Designing a nanobody against a Methanobrevibacter PsbP C-terminal domain-containing protein

The target sequence, possibly a single domain of the protein: MKTFNTGKITFEYPIEWDVEKADILSNPDCIATLSKGQDNLINAVMFPTATNLDDYKIFMEDAITDDGGVIIASDFIQIAGKDAIKLHANMDTPEINFDIHTYVFIEKGDIYIFELRTLDISGESEREFKNIVSTFEILK

The starting binder, a 116-residue nanobody: EVQLVESGGGLVQPGRSLTLSCAASGFISSSDPVGWYRQAPGKQRELVAAIWFGITYYADSVKGRFTISRDNAKNSIYLQMNSLRPEDTALYYCAATLQLRSHRYWGQGTQVTVSS

Predicted structure:
Amino acid sequence: MKTFNTGKITFEYPIEWDVEKADILSNPDCIATLSKGQDNLINAVMFPTATNLDDYKIFMEDAITDDGGVIIASDFIQIAGKDAIKLHANMDTPEINFDIHTYVFIEKGDIYIFELRTLDISGESEREFKNIVSTFEILK
Amino acid sequence: EVQLVESGGGLVQPGRSLTLSCAASGFISSSDPVGWYRQAPGKQRELVAAIWFGITYYADSVKGRFTISRDNAKNSIYLQMNSLRPEDTALYYCAATLQLRSHRYWGQGTQVTVSS
Repeated sequence: MKTFNTGKITFEYPIEWDVEKADILSNPDCIATLSKGQDNLINAVMFPTATNLDDYKIFMEDAITDDGGVIIASDFIQIAGKDAIKLHANMDTPEINFDIHTYVFIEKGDIYIFELRTLDISGESEREFKNIVSTFEILK
Repeated sequence: EVQLVESGGGLVQPGRSLTLSCAASGFISSSDPVGWYRQAPGKQRELVAAIWFGITYYADSVKGRFTISRDNAKNSIYLQMNSLRPEDTALYYCAATLQLRSHRYWGQGTQVTVSS
């Protein structure tokens, strides 16, 4: 396991995942992009927000279905000792079929979003993603 | 494959407004980051505004004056530019990042000129 640390947040991730540098000029407070092979991509971002988990869950569900996606599961959960949204959706497009797994946290006016996009149907990448998110800590 | 086409640029006086549009062909999900960049002569390209899952970002120089929005039904991204200033003069580009393949698509740009 490796540790990712920005001074504001930390999480742990398996050695098989590669951290790609975020474009700081594109996304201030952008946390990280992680990849495993060509079939798995994790995005972690944070931004200031005035929304709450209840409203954001509805927004996210609507955004997915408006894109033609199918929501498989959408729940409020506890993970990493925090309240979160957990969403699982499938996107079936003419070009590609993939799954989206998202965890959303809102703490002290900031939204934190961890999103896995995956072609892995075995469940291994989803399990690894859950383990990564479970180690998420907000520092200070 | 995605193509992005910007429109709505032009010559305007300071204090006026413009709306830039970016029409996308091909699939872009609301979970793909999309944004507007600009490049003034002799300067580096800079991010102006971005949207991802409804979360918006604005450069400090445009915060409170510019608004990014997305219309999924029209597969389009918009930049509402209010209270335009001469320093907003630039070539404006729409961009989208298809995260699963780590590929960023760019439009050709639309010129905005703010001048008396």

The site on the target spans strands, helices and loops. Its strands carry hydrophobic Val45, Phe47 and Phe98 along with polar Asn43 and charged Glu20, Glu115 and Arg117. Its helices contribute Tyr56, Phe59 and Asp67, and its loops add Leu25 and Asp39. Numbering runs sequentially along each chain, without an antibody scheme.

All structures and binding effects here are computed, and none has been measured. Each design makes one or more swaps in the parent, the best design so far, and is compared with it.

1. The W52L and G54Y variant is set against the starting nanobody, and its predicted binding is weaker. Both swaps lie in CDR2, the second of the binder's three recognition loops, where one shrinks an aromatic side chain and the other adds a ring. Neither design can be placed reliably on the target, so contacts cannot explain the difference. The start remains the parent.

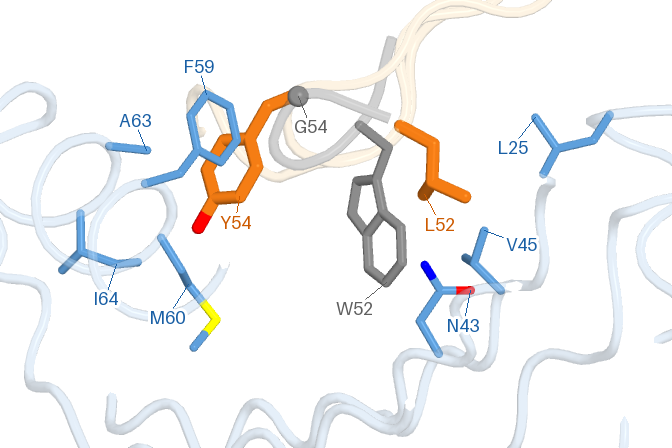
W52L and G54Y, with old side chains in gray, new ones in orange and target residues, including Leu25, Val45 and Phe59, in blue. Each close-up shows one of several predicted models, with close polar atoms joined by dashes; some don't hold up in repeat predictions, and the text doesn't count them.

2. If we introduce S102K in CDR3, we see tighter predicted binding. The binder now takes a defined position, with its Lys102 lying against target Glu20 and forming a salt bridge. Lysine has the reach and positive charge that serine lacks, so this pairing plausibly anchors the loop. S102K is carried forward.

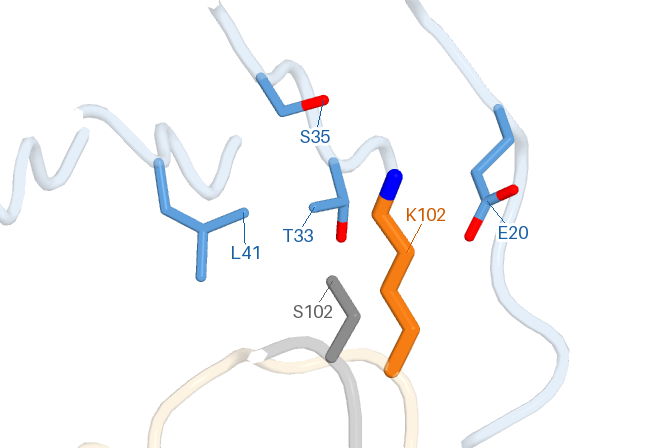
S102K with target Glu20, Thr33, Ser35 and Leu41.

3. Modeled here are W52M and T56P in CDR2, and they appear to enhance binding. Binder Trp52 covers target Ile24, Leu25, Ile31, Asn43, Val45 and Phe47, while the slimmer Met52 keeps Asn43, Val45 and Phe47. Binder Gln99 gains a hydrogen bond to target Asn43, and binder Asn72 loses its bond to target Asp67. Binder position 56 makes no lasting contact either way. Flexible methionine may fit better, or proline may stiffen the loop, but their effects cannot be separated. Both are kept.

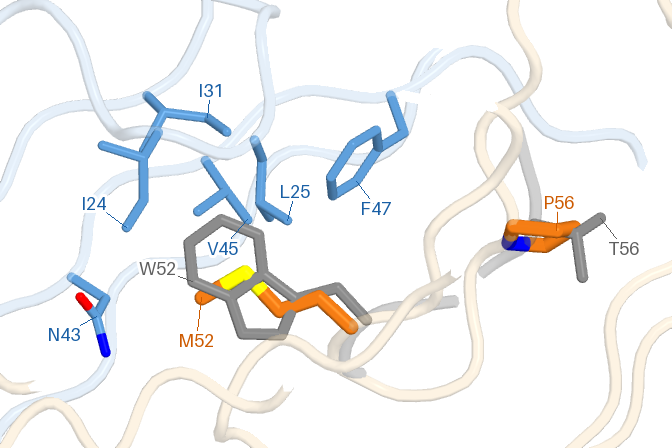
W52M and T56P with target Ile24, Leu25, Asn43, Val45 and Phe47.

4. With S31F in CDR1 and I55H in CDR2, the binder's predicted hold loosens. Binder Ser31 hydrogen-bonds to target Glu115 and Arg117, whereas Phe31 finds no stable partner. Binder His55 keeps isoleucine's contact with target Phe47 but trades target Tyr56 and Ile111 for a hydrogen bond to target Asp29. The binder shifts, and its Ser30 lets go of target Asp67. The lost polar bonds are a plausible cost, though neither swap is tested alone. The parent stays.

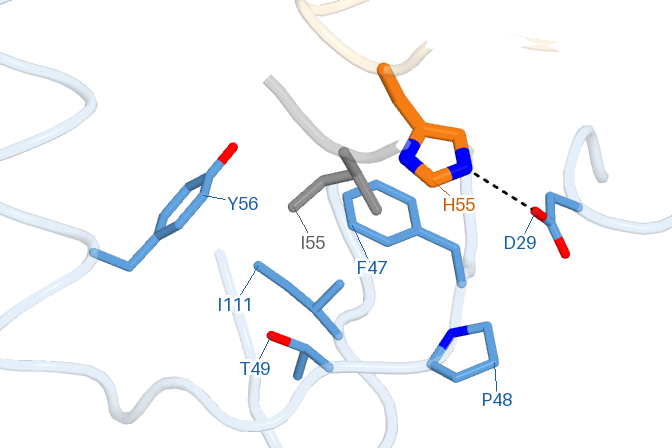
I55H with target Asp29, Phe47, Tyr56 and Ile111.

5. The binder bearing I28V and S29R in CDR1 and Y57R in CDR2 is predicted to stick far worse than the parent. The old residues only graze the target, the CDR1 pair near its Asp67 and the tyrosine along its Leu25 to Asn27. The variant has no reliable placement. Such light contacts do not explain the drop, although long, charged arginines may be hard to accommodate. None of the swaps is kept.

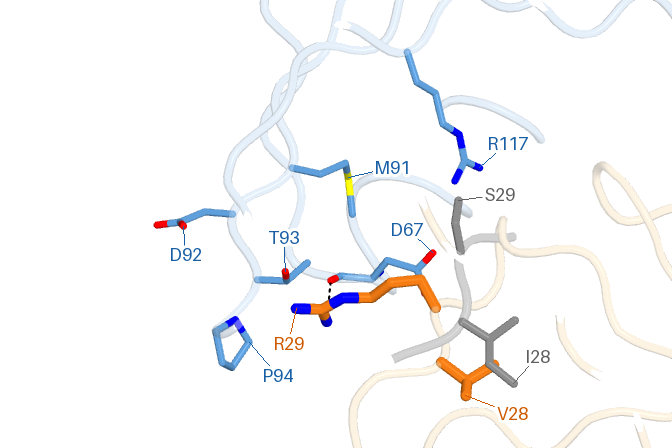
S29R and I28V with target Asp67, Met91, Thr93 and Arg117.

6. Once G54R in CDR2 and Q99D and R101V in CDR3 are made, the computed interaction is severely undermined. In the parent, Gly54 brushes target Phe59, Gln99 hydrogen-bonds to target Asn43, and Arg101 forms a salt bridge with target Glu95. The variant settles into no clear position. Valine cannot make that bridge, and aspartate brings negative charge to an acidic target, but any of the swaps could contribute. All are dropped.

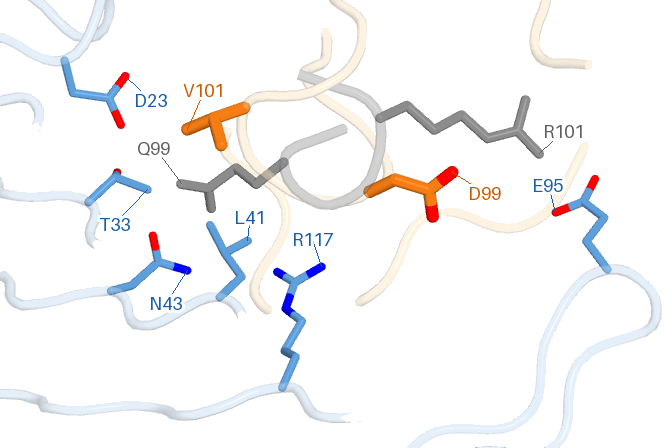
Q99D and R101V, overlaid on the parent's pose, with target Asn43, Glu95 and Arg117.

7. The CDR2 variant with F53Y, G54W and I55H is set against the parent, and its predicted binding is superior. Binder Tyr53 retains phenylalanine's packing against target Val45, Ile113 and Glu115, and adds hydrogen bonds to target Asn43 and Glu115, as a hydroxyl-bearing ring can. Where glycine offered almost nothing, binder Trp54 spreads over target Tyr56, Phe59, Met60 and Ala63. Binder His55 meets target Asp29 and Phe47, as in design 4.

The binder shifts, giving up contacts that include its Arg101 bridge to target Glu95. The new tyrosine and tryptophan plausibly outweigh those losses, but the credit belongs to the whole set, which becomes part of the parent.

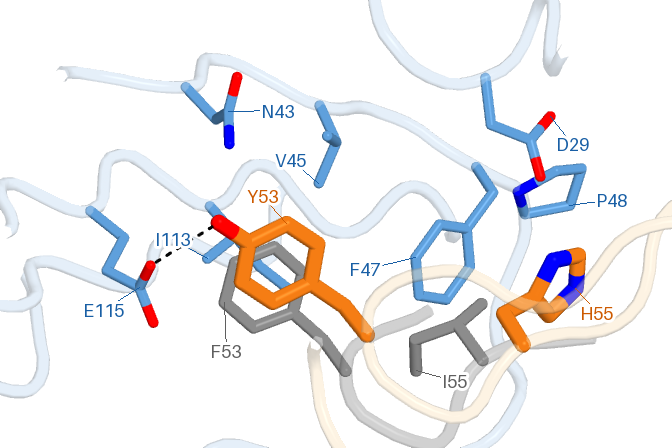
F53Y and I55H with target Asp29, Asn43, Val45, Phe47 and Glu115.

8. If we introduce S30M in CDR1 and Y53F in CDR2, we see much looser predicted binding. Binder Met30 reaches target Ala63 and Ile64 and keeps a backbone hydrogen bond to target Asp67, but serine's side-chain bond is gone. Binder Phe53 retains most of its packing while losing the bonds to target Asn43 and Glu115. Each swap removes a hydroxyl, which suggests that extra packing does not repay these polar contacts. The parent stays.

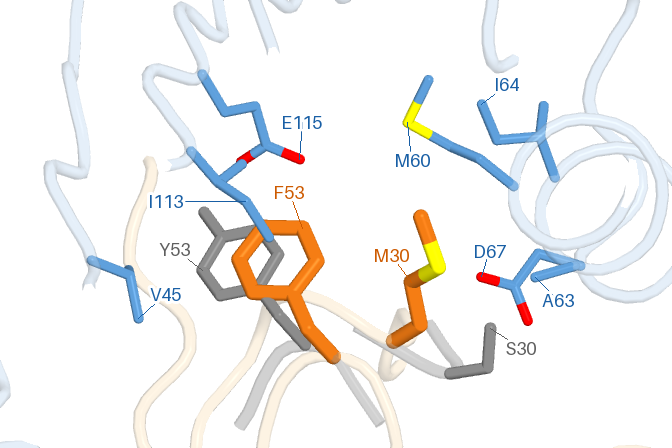
Y53F and S30M with target Val45, Ala63, Ile64, Asp67 and Glu115.

9. The swap modeled here is V34M in CDR1, and it appears to impair binding greatly. Neither side chain has a persistent contact with the target. Yet binder Met52 loses target Cys30 and Val45, and binder Tyr53 loses its bond to target Asn43. The effect is presumably indirect, with the longer methionine disturbing the nanobody's own packing and moving CDR2. Valine is retained.

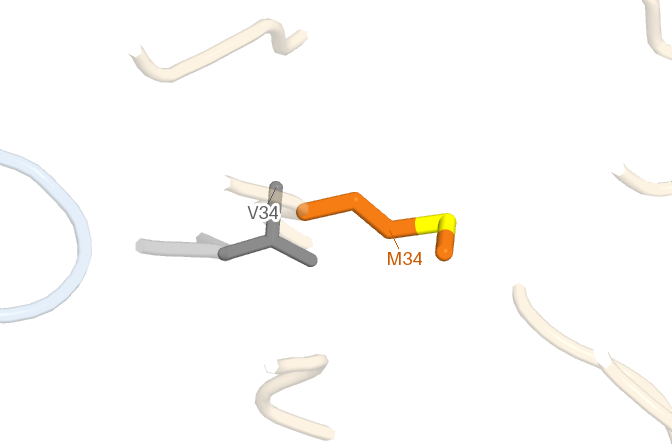
V34M, with no target residue near enough to draw.

10. With S31A, I51L and L100Y, one in each CDR, the predicted hold loosens sharply. In the parent, Ser31 hydrogen-bonds to target Arg117, Ile51 skims target Asn27, and Leu100 nestles among target Asp39, Asn40, Phe98, Arg117 and Leu119. The variant cannot be positioned with confidence. Alanine lacks the hydroxyl and tyrosine may overfill leucine's niche, but the cause is unresolved. The parent is unchanged.

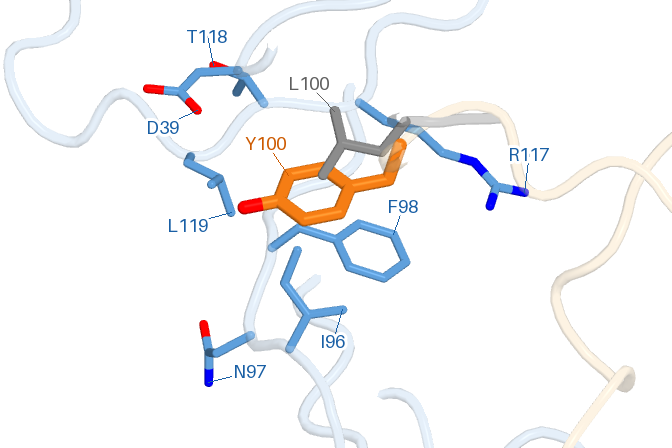
L100Y, overlaid on the parent's pose, with target Asp39, Phe98, Arg117 and Leu119.

11. The binder bearing S29L in CDR1 is expected to stick better than the parent. Binder Ser29 hydrogen-bonds to target Arg117, while Leu29 instead rests against target Met91 and Phe98. Binder Ala50 also picks up target Leu25. Covering a hydrophobic patch seems worth more than the lost bond, perhaps because binder Ser31 and Asp32 still engage that arginine. S29L is carried forward.

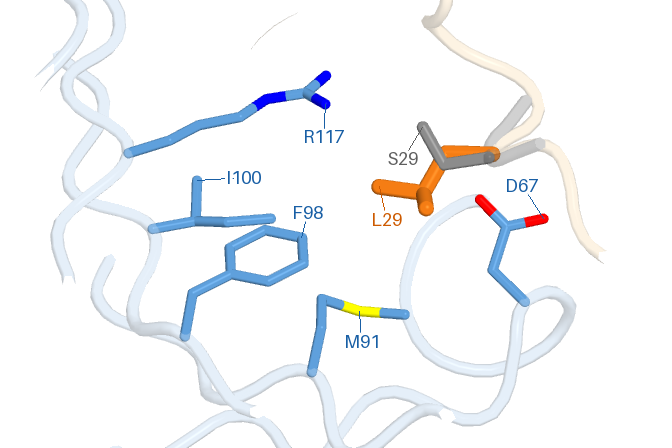
S29L with target Asp67, Met91, Phe98 and Arg117.

12. Once W54I is made in CDR2, the modeled interaction is badly undermined. Binder Trp54 lies across target Tyr56, Phe59 and Ala63, whereas Ile54 touches only target Phe47. Binder Tyr53 also loses its bond to target Asn43. Hydrophobicity alone seems insufficient here: a compact, branched side chain probably cannot span this helical surface as a broad ring does. Tryptophan stays.

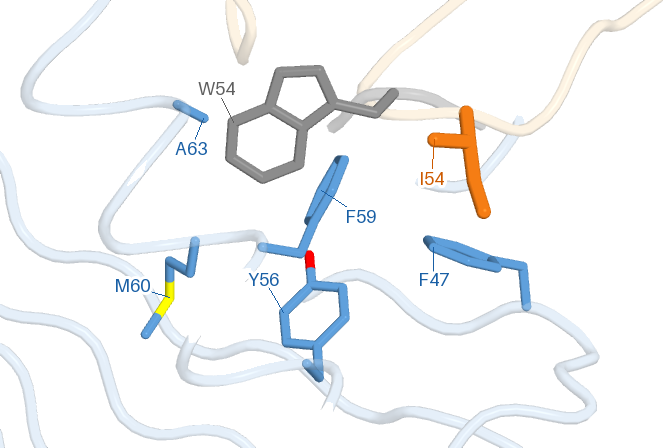
W54I with target Phe47, Tyr56, Phe59 and Ala63.

13. The M52L variant is set against the parent, and its predicted binding is about the same. At this CDR2 position, both methionine and leucine sit against target Val45, so either medium-sized hydrophobic side chain seems to serve. Binder Ala50 loses target Leu25 at no evident cost. With no clear gain, methionine is retained.

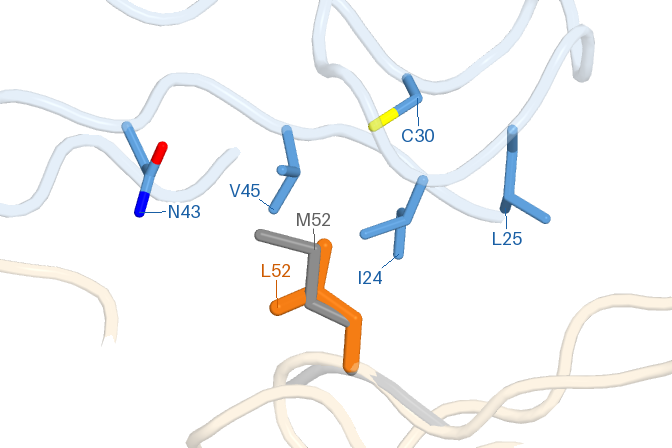
M52L with target Ile24, Leu25, Asn43 and Val45.

14. If we introduce G35Q in CDR1, we see far looser computed binding. Binder Gly35 has no steady partner, while Gln35 hydrogen-bonds to the backbone of target Ser26. However, binder Pro33 and Ala50 come away from target Ile24 and Leu25, and binder Tyr53 loses its bond to target Asn43. Making room for glutamine probably disrupts more than its new bond repays. Glycine stays.

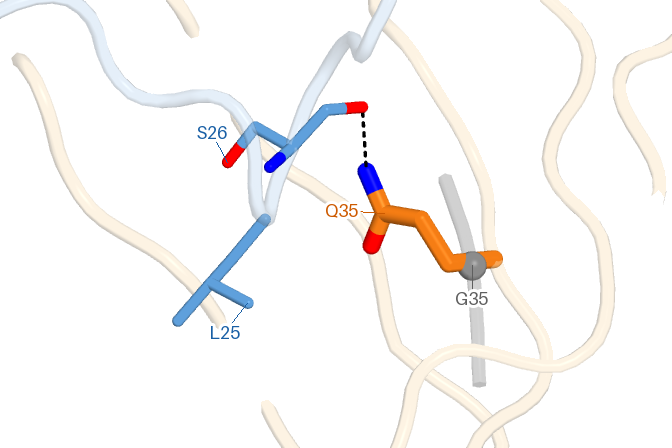
G35Q with target Leu25 and Ser26.

15. What is modeled in this case is S30N in CDR1, and it appears to impair binding. Like serine, binder Asn30 makes backbone and side-chain hydrogen bonds to target Asp67, and it adds packing there, so local contacts do not explain the result. The cost may lie elsewhere, as binder Pro33, Ala50 and Arg101 lose target Ile24, Leu25 and Gln38, respectively. The parent stays.

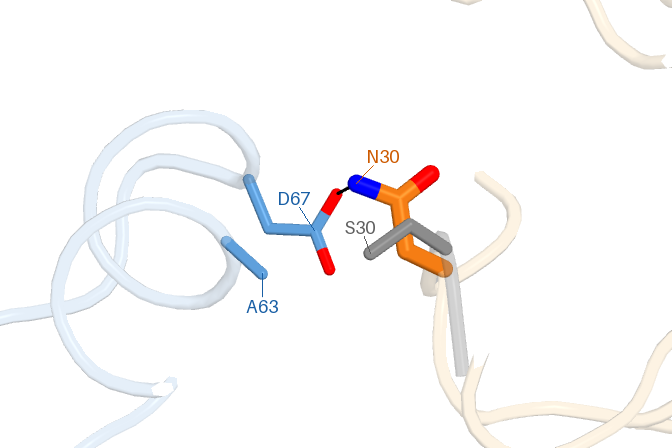
S30N with target Ala63 and Asp67.

The best overall is design 11, which carries S29L, W52M, F53Y, G54W, I55H, T56P and S102K. It is predicted to bind far better than the start, and its interface is modeled with confidence.

Its sequence: EVQLVESGGGLVQPGRSLTLSCAASGFILSSDPVGWYRQAPGKQRELVAAIMYWHPYYADSVKGRFTISRDNAKNSIYLQMNSLRPEDTALYYCAATLQLRKHRYWGQGTQVTVSS

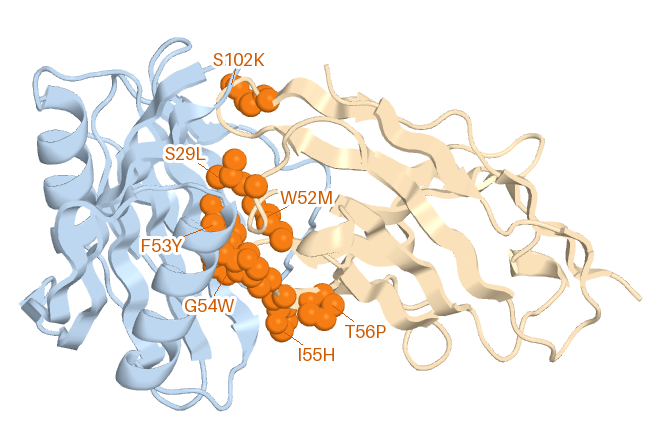
The final complex, with the target in pale blue, the binder in pale orange and side chains that differ from the start as orange spheres.

The predictions favor a binder that covers the target's hydrophobic patches and satisfies the polar groups between them. In CDR2, that means a medium hydrophobic residue at 52 for target Val45, tyrosine at 53 to bond with target Asn43 and Glu115, and a broad aromatic at 54 for target Tyr56, Phe59 and Ala63. Binder His55 meets target Phe47, though its own contribution is never isolated.

In CDR1, they favor leucine at 29 for target Met91 and Phe98, small hydroxyl side chains at 30 and 31 for target Asp67 and Arg117, and an interface in which binder Asp32 also pairs with that arginine. In CDR3, lysine at 102 suits target Glu20. The best design also keeps Gln99 on target Asn43, Leu100 against target Phe98 and Leu119, and Arg101 paired with target Asp39, although these are only tested in groups.

The predictions argue against adding bulk at binder positions 34 and 35, replacing the ring at 54 with a compact side chain, or enlarging Ser30. They also disfavor disturbing the bond from binder Tyr53 to target Asn43, whose loss repeatedly accompanies a large drop in predicted binding, even when new contacts form elsewhere.